Designing a minibinder for a tRNA methyltransferase

The target is tRNA (guanine-N(7)-)-methyltransferase from Verrucomicrobiota, possibly a single domain of it.

Target sequence: MINPAFIPDDFFKVLAPSDIFGADGPFEVDLGCGDGGFLLQMAAHYPERRFLGIERLLGRVRGVCSRAAVRGLDNVKVFRVESRYFLEWMMQPGCISRLHYLCPDPWPKERHHKNRLVQEDFLPVLHRSLSDGGEFLFKTDHEGYFLWVLDHVARSGLFSRASWDEDEFFYPRTDFQLQWEAMRKPIYRARFIKLQKV

Starting binder: DDDMSEEERKRLYKQLMSMIKKLLKMLKEEDNEEDYKIAKQAEKRLLESGLDPKKLKNIEFLLDNTQDALQKEIDEDEDDDDDDD

Here is the predicted structure of the unmutated complex.
């Protein structure tokens, strides 16, 4: 019986890929997987890849797990945890081949910018978490946050920006993106590749 | 942050223990065994921490995020500063 829910025995111990998936090797992460629309489509399309959805709200996690079970997907796990805590405190370095961060809350008011995940001190955490050649793929509906991310990533010196043509590879649009684009509003995207340590 | 004074470490310890006790009380009444487990594990680690600042910050981060997620699931509105941009 497929059970996509991952519940660690100890939230204070570092996890290896085998603790999550039962086998070593890299996997992809969807930070804030929401209802699982993107996560589950990726898992269905790439059955030889492994996908971990990160989501902190219990109702959302339960929904994604139910949908994954109905679809019979055996290459997806869902972990209820905050994104920064997962990457900084729980994940063995160098295990994530692609990290997806799609249309997060932009925190548009200046007093809330501290709530944005992408901060100067987050980028080394992200860099450490990615495997060699690993990628950070970002989409947002908010131009201010997009420019913020570009600026922070560039100033870190830890990534190079790669091209990302929308049809380059299978990358399903979230329900949010589809609705947003139906209103003729843009989605900004950037693809970053981990640079080797200097 | 390695710069926490002994007084700051003791203050944080007390704050975290108070938060843990509130969470354990609240979570006993809900169908949320996972967050209850988190609070119990945090309690054990706090008692064993020896006021080590890295351990205290780890516990704080996990508990703050757990509490925030629970609050979001309880609240009907987040109207504090939701402007019509």
């Amino acid at each position: 019986m497929i059970n996509p829910a991952f519940i660690p025995d100890d939230f204070f111990k570092v996890l290896a890929p085998s603790d999550i998936f039962g086998a070593d090797g890299p996997f992809e992460v969807d930070l804030g997987c929401g209802d699982g629309g993107f996560l589950l489509q990726m898992a269905a399309h790439y059955p030889e890849r492994r996908f971990l959805g990160i989501e902190r709200l219990l109702g959302r996690v339960r929904g994604v797990c139910s949908r994954a079970a109905v679809r019979g997907l055996d290459n997806v796990k869902v972990f209820r945890v905050e994104s920064r805590y997962f990457l900084e405190w729980m994940m063995q370095p160098g295990c994530i081949s692609r990290l997806h961060y799609l249309c997060p809350d932009p925190w548009p008011k200046e007093r809330h910018h501290k709530n944005r995940l992408v901060q100067e001190d987050f980028l080394p955490v992200l860099h450490r978490s990615l495997s060699d050649g690993g990628e950070f793929l970002f989409k947002t509906d908010h131009e201010g946050y997009f420019l913020w991310v570009l600026d922070h990533v560039a100033r870190s010196g830890l990534f190079s920006r790669a091209s990302w043509d929308e049809d380059e590879f299978f990358y399903p649009r979230t329900d949010f993106q589809l609705q947003w684009e139906a209103m003729r509003k843009p989605i900004y995207r950037a693809r970053f590749i981990k640079l080797q340590k200097v | 942050d390695d710069d926490m004074s002994e007084e700051e470490r003791k203050r944080l310890y007390k704050q975290l223990m108070s938060m843990i006790k509130k969470l354990l009380k609240m979570l006993k009444e809900e169908d949320n065994e996972e967050d209850y487990k988190i609070a119990k594990q945090a309690e054990k680690r706090l008692l064993e921490s020896g006021l080590d600042p890295k351990k205290l910050k780890n516990i704080e981060f996990l508990l703050d995020n757990t509490q925030d997620a629970l609050q979001k699931e309880i609240d009907e509105d987040e109207d504090d500063d939701d402007d019509d941009d």

All structures and binding outcomes here are a computer model's predictions, not measurements.

Step 1. The swap A69→L enlarged a residue in the binder's third helix that had rested against target R56. Predicted binding was far weaker. The leucine found no steady partner, the binder shifted, and its contacts with target P8, R62 and R80 were reduced or lost. A branched side chain may have fitted poorly where a methyl group had sufficed.

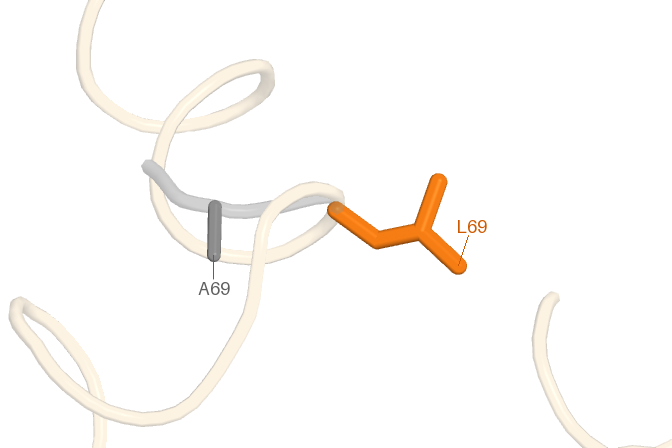
A69→L is shown with the old binder laid onto the new pose and no target residue near enough to draw; close-ups show old side chains in gray, new ones in orange and target residues in blue. Here and below, any dashes link polar atoms that lie close in one sampled model; some don't hold up in repeat predictions, and the text doesn't count them.

Step 2. In the binder's second helix, A42→D replaced an alanine that lay against target F12. By the model, this design was much less likely to bind. It could not be placed with confidence, so its contacts are unknown. Pressing a charge against an aromatic ring probably cost the aspartate its water with nothing in return.

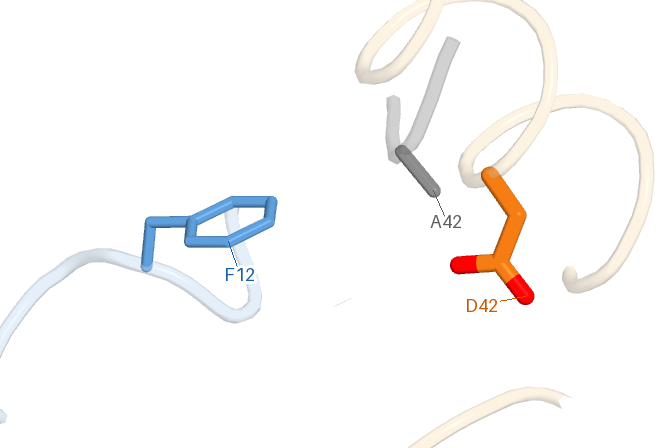
A42→D is shown with target F12.

Step 3. N65→A shortened a third-helix residue that touched target E82. The modelled interaction got stronger, and this became the best design so far. The alanine still met E82, while binder K54 gained contact with target W89 and binder D31 lost a hydrogen bond to target R62. Alanine favors helices more than asparagine does, which may explain the gain.

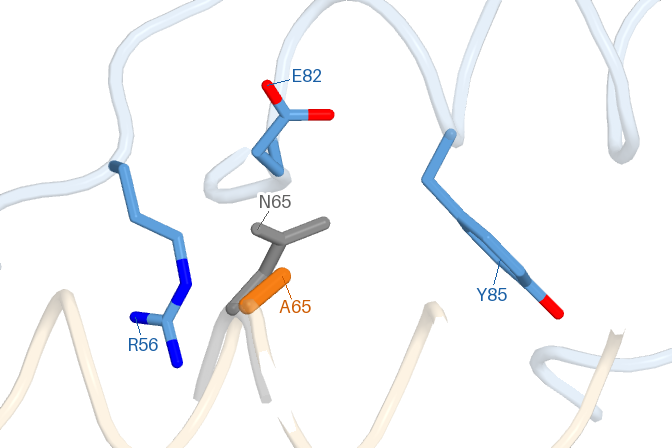
N65→A is shown with target R56, E82 and Y85.

Step 4. E73→I altered a third-helix glutamate that touched target L57, hydrogen-bonded to the backbone of target L58 and formed a salt bridge with target R80. The variant underperformed badly in silico. The isoleucine held no steady contact, and binder D35 and A69 both lost target R56. This site apparently needed a polar group that a hydrocarbon could not supply.

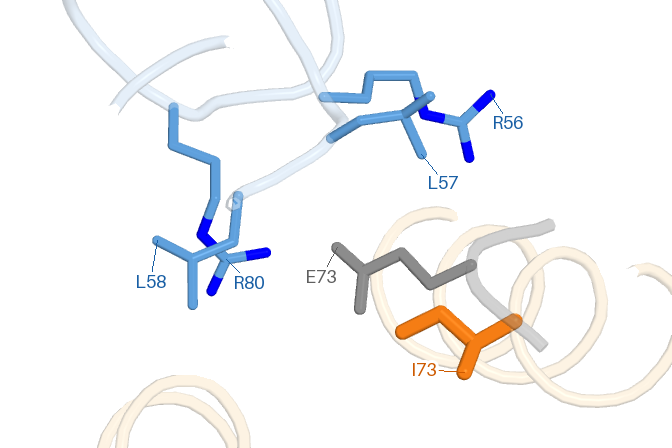
E73→I is shown with target R56, L57, L58 and R80.

Step 5. N32→D and Q41→I came together. Binder N32, in a loop, had hydrogen-bonded to target R80; Q41, in the second helix, had bonded to the backbone of target D9 and F11 and touched D10 and F12. Predicted binding fell sharply. D32 made a salt bridge with R80, but I41 kept only the F12 contact. The lost backbone bonds were the likelier cause, though the paired swaps left this unproven.

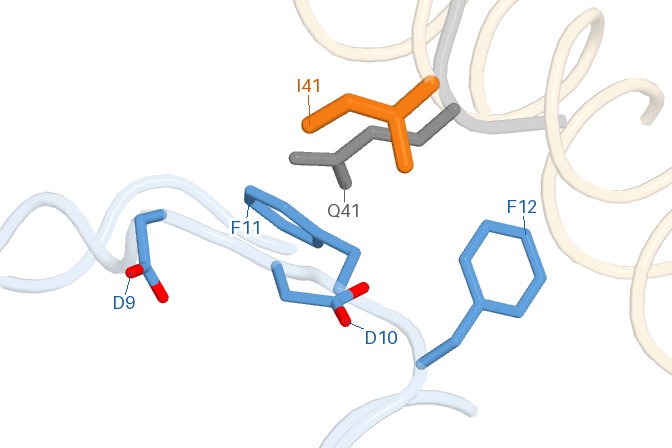
Q41→I is shown with target D9, D10, F11 and F12.

Step 6. T66→S removed a methyl group from a third-helix residue that only grazed target R56. The modelled interaction became far weaker. Serine grazed R56 too, but the binder moved. It gained contacts with target W89, W107 and N115 while losing the bonds from binder R45 to target D10 and binder E73 to target L58. The local contacts did not explain so large an effect.

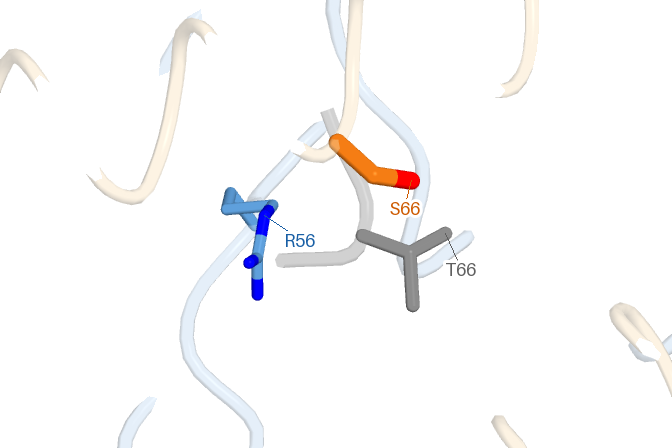
T66→S is shown with target R56.

Step 7. N58→Q lengthened a third-helix residue that sat against target F12 and W89 and hydrogen-bonded to target Y85. Predicted binding was stronger, and the swap joined N65→A in the best design so far. Glutamine kept those contacts and also packed against Y85, although binder K54 lost W89. The extra methylene probably filled this aromatic patch better while preserving the amide's hydrogen bond.

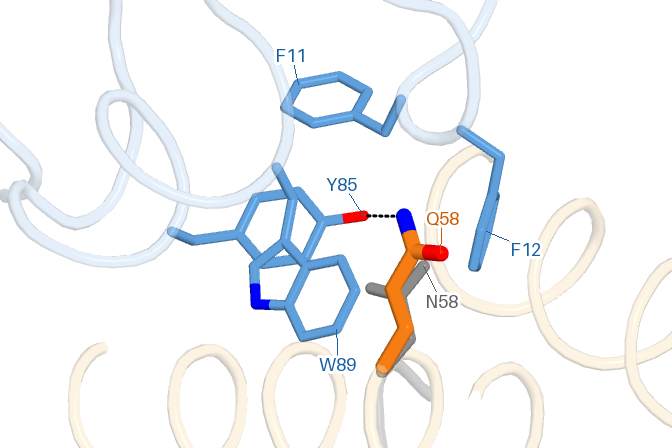
N58→Q is shown with target F11, F12, Y85 and W89.

Step 8. N32→D was paired with F61→H. Binder N32 now only brushed target R80, and F61, in the third helix, lay against target E82, R84 and Y85. The pair outperformed the best design so far in silico, and both swaps were carried forward. D32 formed a salt bridge with R80, while H61 hydrogen-bonded to target E82 and W89 and packed against R84, Y85 and W89. A polar ring plausibly suited these mixed surroundings, but neither swap could be credited alone. The tolerance of D32 here added to the suspicion on Q41→I in step 5.

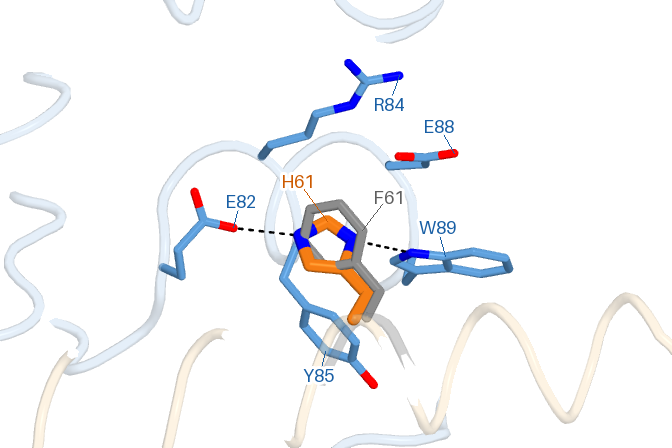
F61→H is shown with target E82, R84, Y85, E88 and W89.

Step 9. I38→V and R45→A trimmed the second helix, where I38 touched target F11, and R45 touched target F12 and made a salt bridge with target D10. Predicted binding hardly changed, and neither swap was kept. Both smaller residues still reached their aromatic partners, and binder A42 came against F12. The salt bridge was gone, suggesting that it mattered less than the packing.

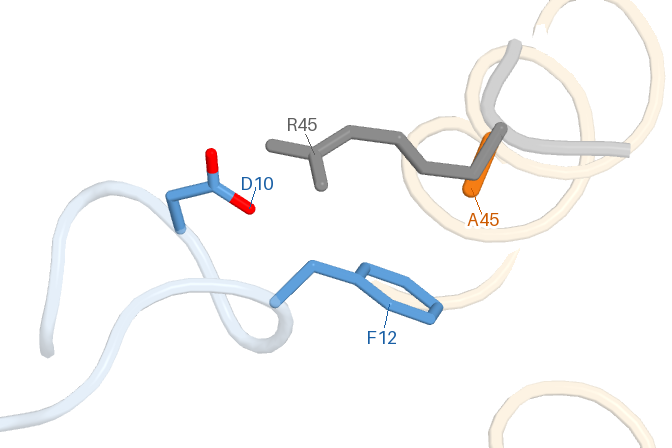
R45→A is shown with target D10 and F12.

Step 10. A69→F put a ring in place of the binder alanine beside target R56. By the model, the design was less likely to bind. The phenylalanine reached R56 and target L57, but binder K72 and E73 lost L57, and E73 lost its bond to the backbone of target L58. As with leucine, added bulk seemed to disturb other contacts, although size alone could not explain why leucine fared worse.

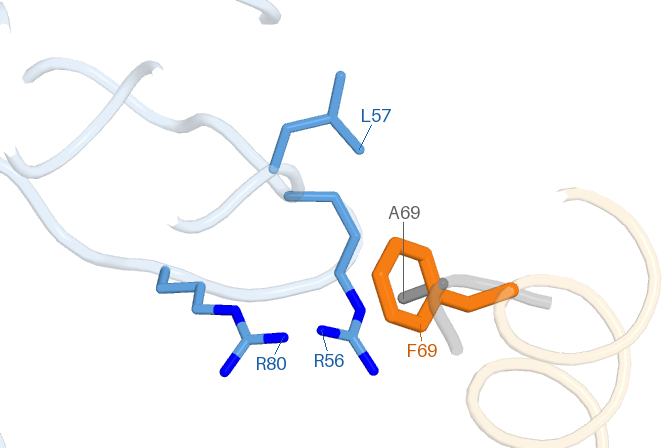
A69→F is shown with target R56, L57 and R80.

Step 11. R45→K accompanied K57→E. Binder R45 had contacted target D10 and F12, while K57, in the third helix, just skimmed target W89. The modelled interaction stayed about the same, so the pair was set aside. K45 kept F12 but not the salt bridge to D10. E57 packed against W89 but sat near the like charge of target E88, effects that may have offset each other.

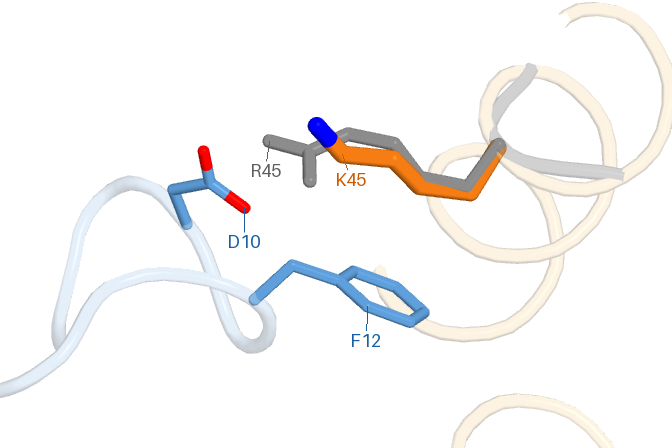
R45→K is shown with target D10 and F12.

Step 12. K37→Y changed a second-helix residue that had no lasting contact with the target. The variant performed much like the best design so far in silico and was not retained. Tyrosine added a hydrogen bond to the backbone of target D9, which perhaps did little more than replace a bond to water.

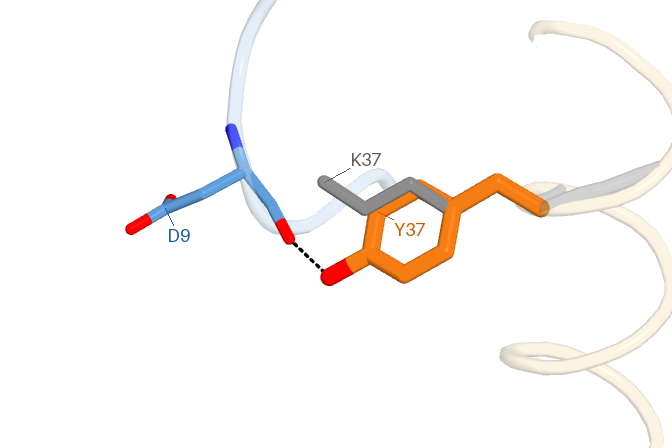
K37→Y is shown with target D9.

Step 13. R45→K was made alone, replacing the binder arginine that paired with target D10 and leaned on target F12. Predicted binding was essentially unchanged, and the arginine stayed. Lysine again kept only the F12 contact. This showed more directly that the salt bridge was dispensable in the model, and implied that K57→E had also been roughly neutral.

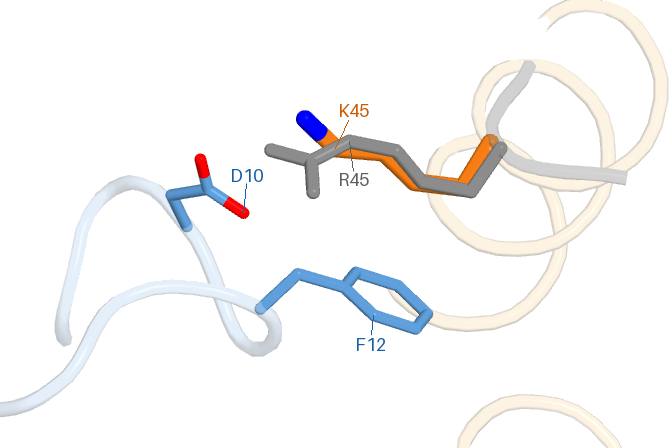
R45→K is shown with target D10 and F12.

Step 14. A42→E replaced the second-helix alanine, by now only lightly touching target F12. The modelled interaction got weaker. Glutamate packed against F12, and binder K72 lost target L57. As with aspartate, a negative charge seemed unwelcome beside the ring. The milder penalty may reflect a longer side chain that could turn its charge toward water.

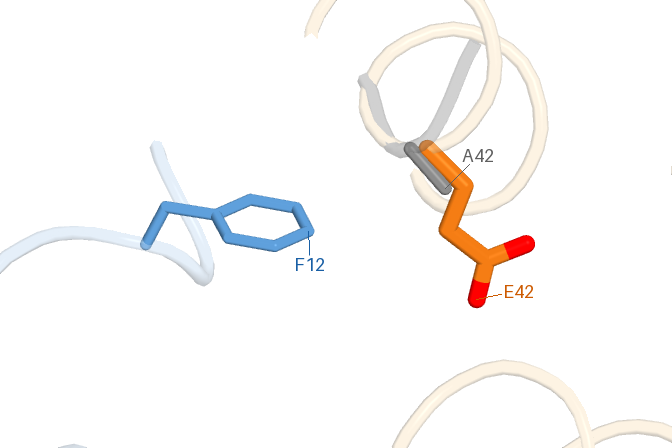
A42→E is shown with target F12.

Step 15. D35→G removed a second-helix side chain that made salt bridges with target R56 and R80. By the model, the design was about as likely to bind as before, and the swap was not adopted. Glycine made only glancing contact with R80, and binder K72 came near the like charge of R56. Nearby binder acids D32 and E34, also partners of R80, may have made D35 redundant.

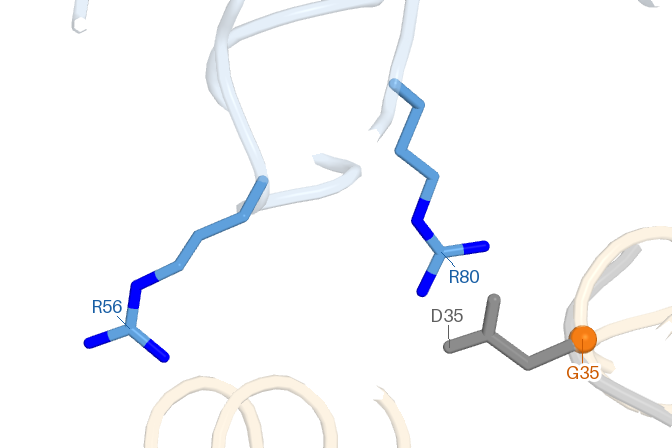
D35→G is shown with target R56 and R80.

The best design overall came from step 8 and carried N32→D, N58→Q, F61→H and N65→A. Its predicted binding was far stronger than the starting binder's, and its interface was modelled with confidence.

Final binder: DDDMSEEERKRLYKQLMSMIKKLLKMLKEEDDEEDYKIAKQAEKRLLESGLDPKKLKQIEHLLDATQDALQKEIDEDEDDDDDDD

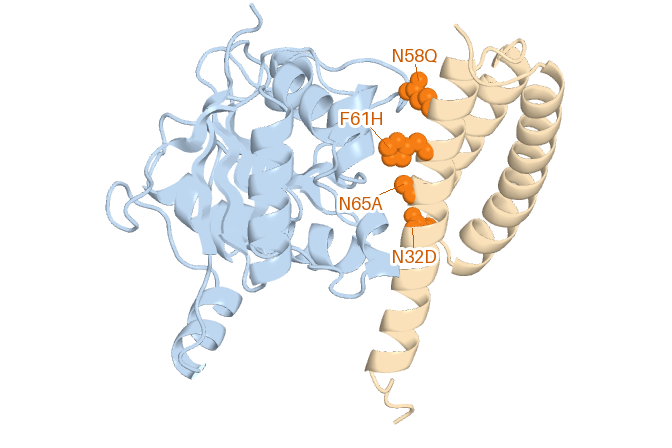
The final complex is shown with the target in pale blue, the binder in pale orange and side chains that differ from the start as orange spheres.

The predictions favor a binder that covers the target's aromatic F11, F12, Y85 and W89 while making well-placed hydrogen bonds. Binder I38, I59 and L62 supply nonpolar packing. Glutamine at binder position 58 both packs and bonds, as does histidine at 61, though the latter was tested only alongside D32. Binder Q41 and E73 reach the target's backbone and appear to need their polar groups, with the clearer evidence for E73. Acidic side chains around binder positions 32 to 35 complement target R80 and R56, but the individual salt bridges from D35, and from R45 to target D10, seem expendable. The model favors alanine at binder positions 42, 65 and 69, and threonine over serine at 66. It disfavors acids at 42, bulk at 69, and hydrocarbons in place of the side chains that bond to the target's backbone.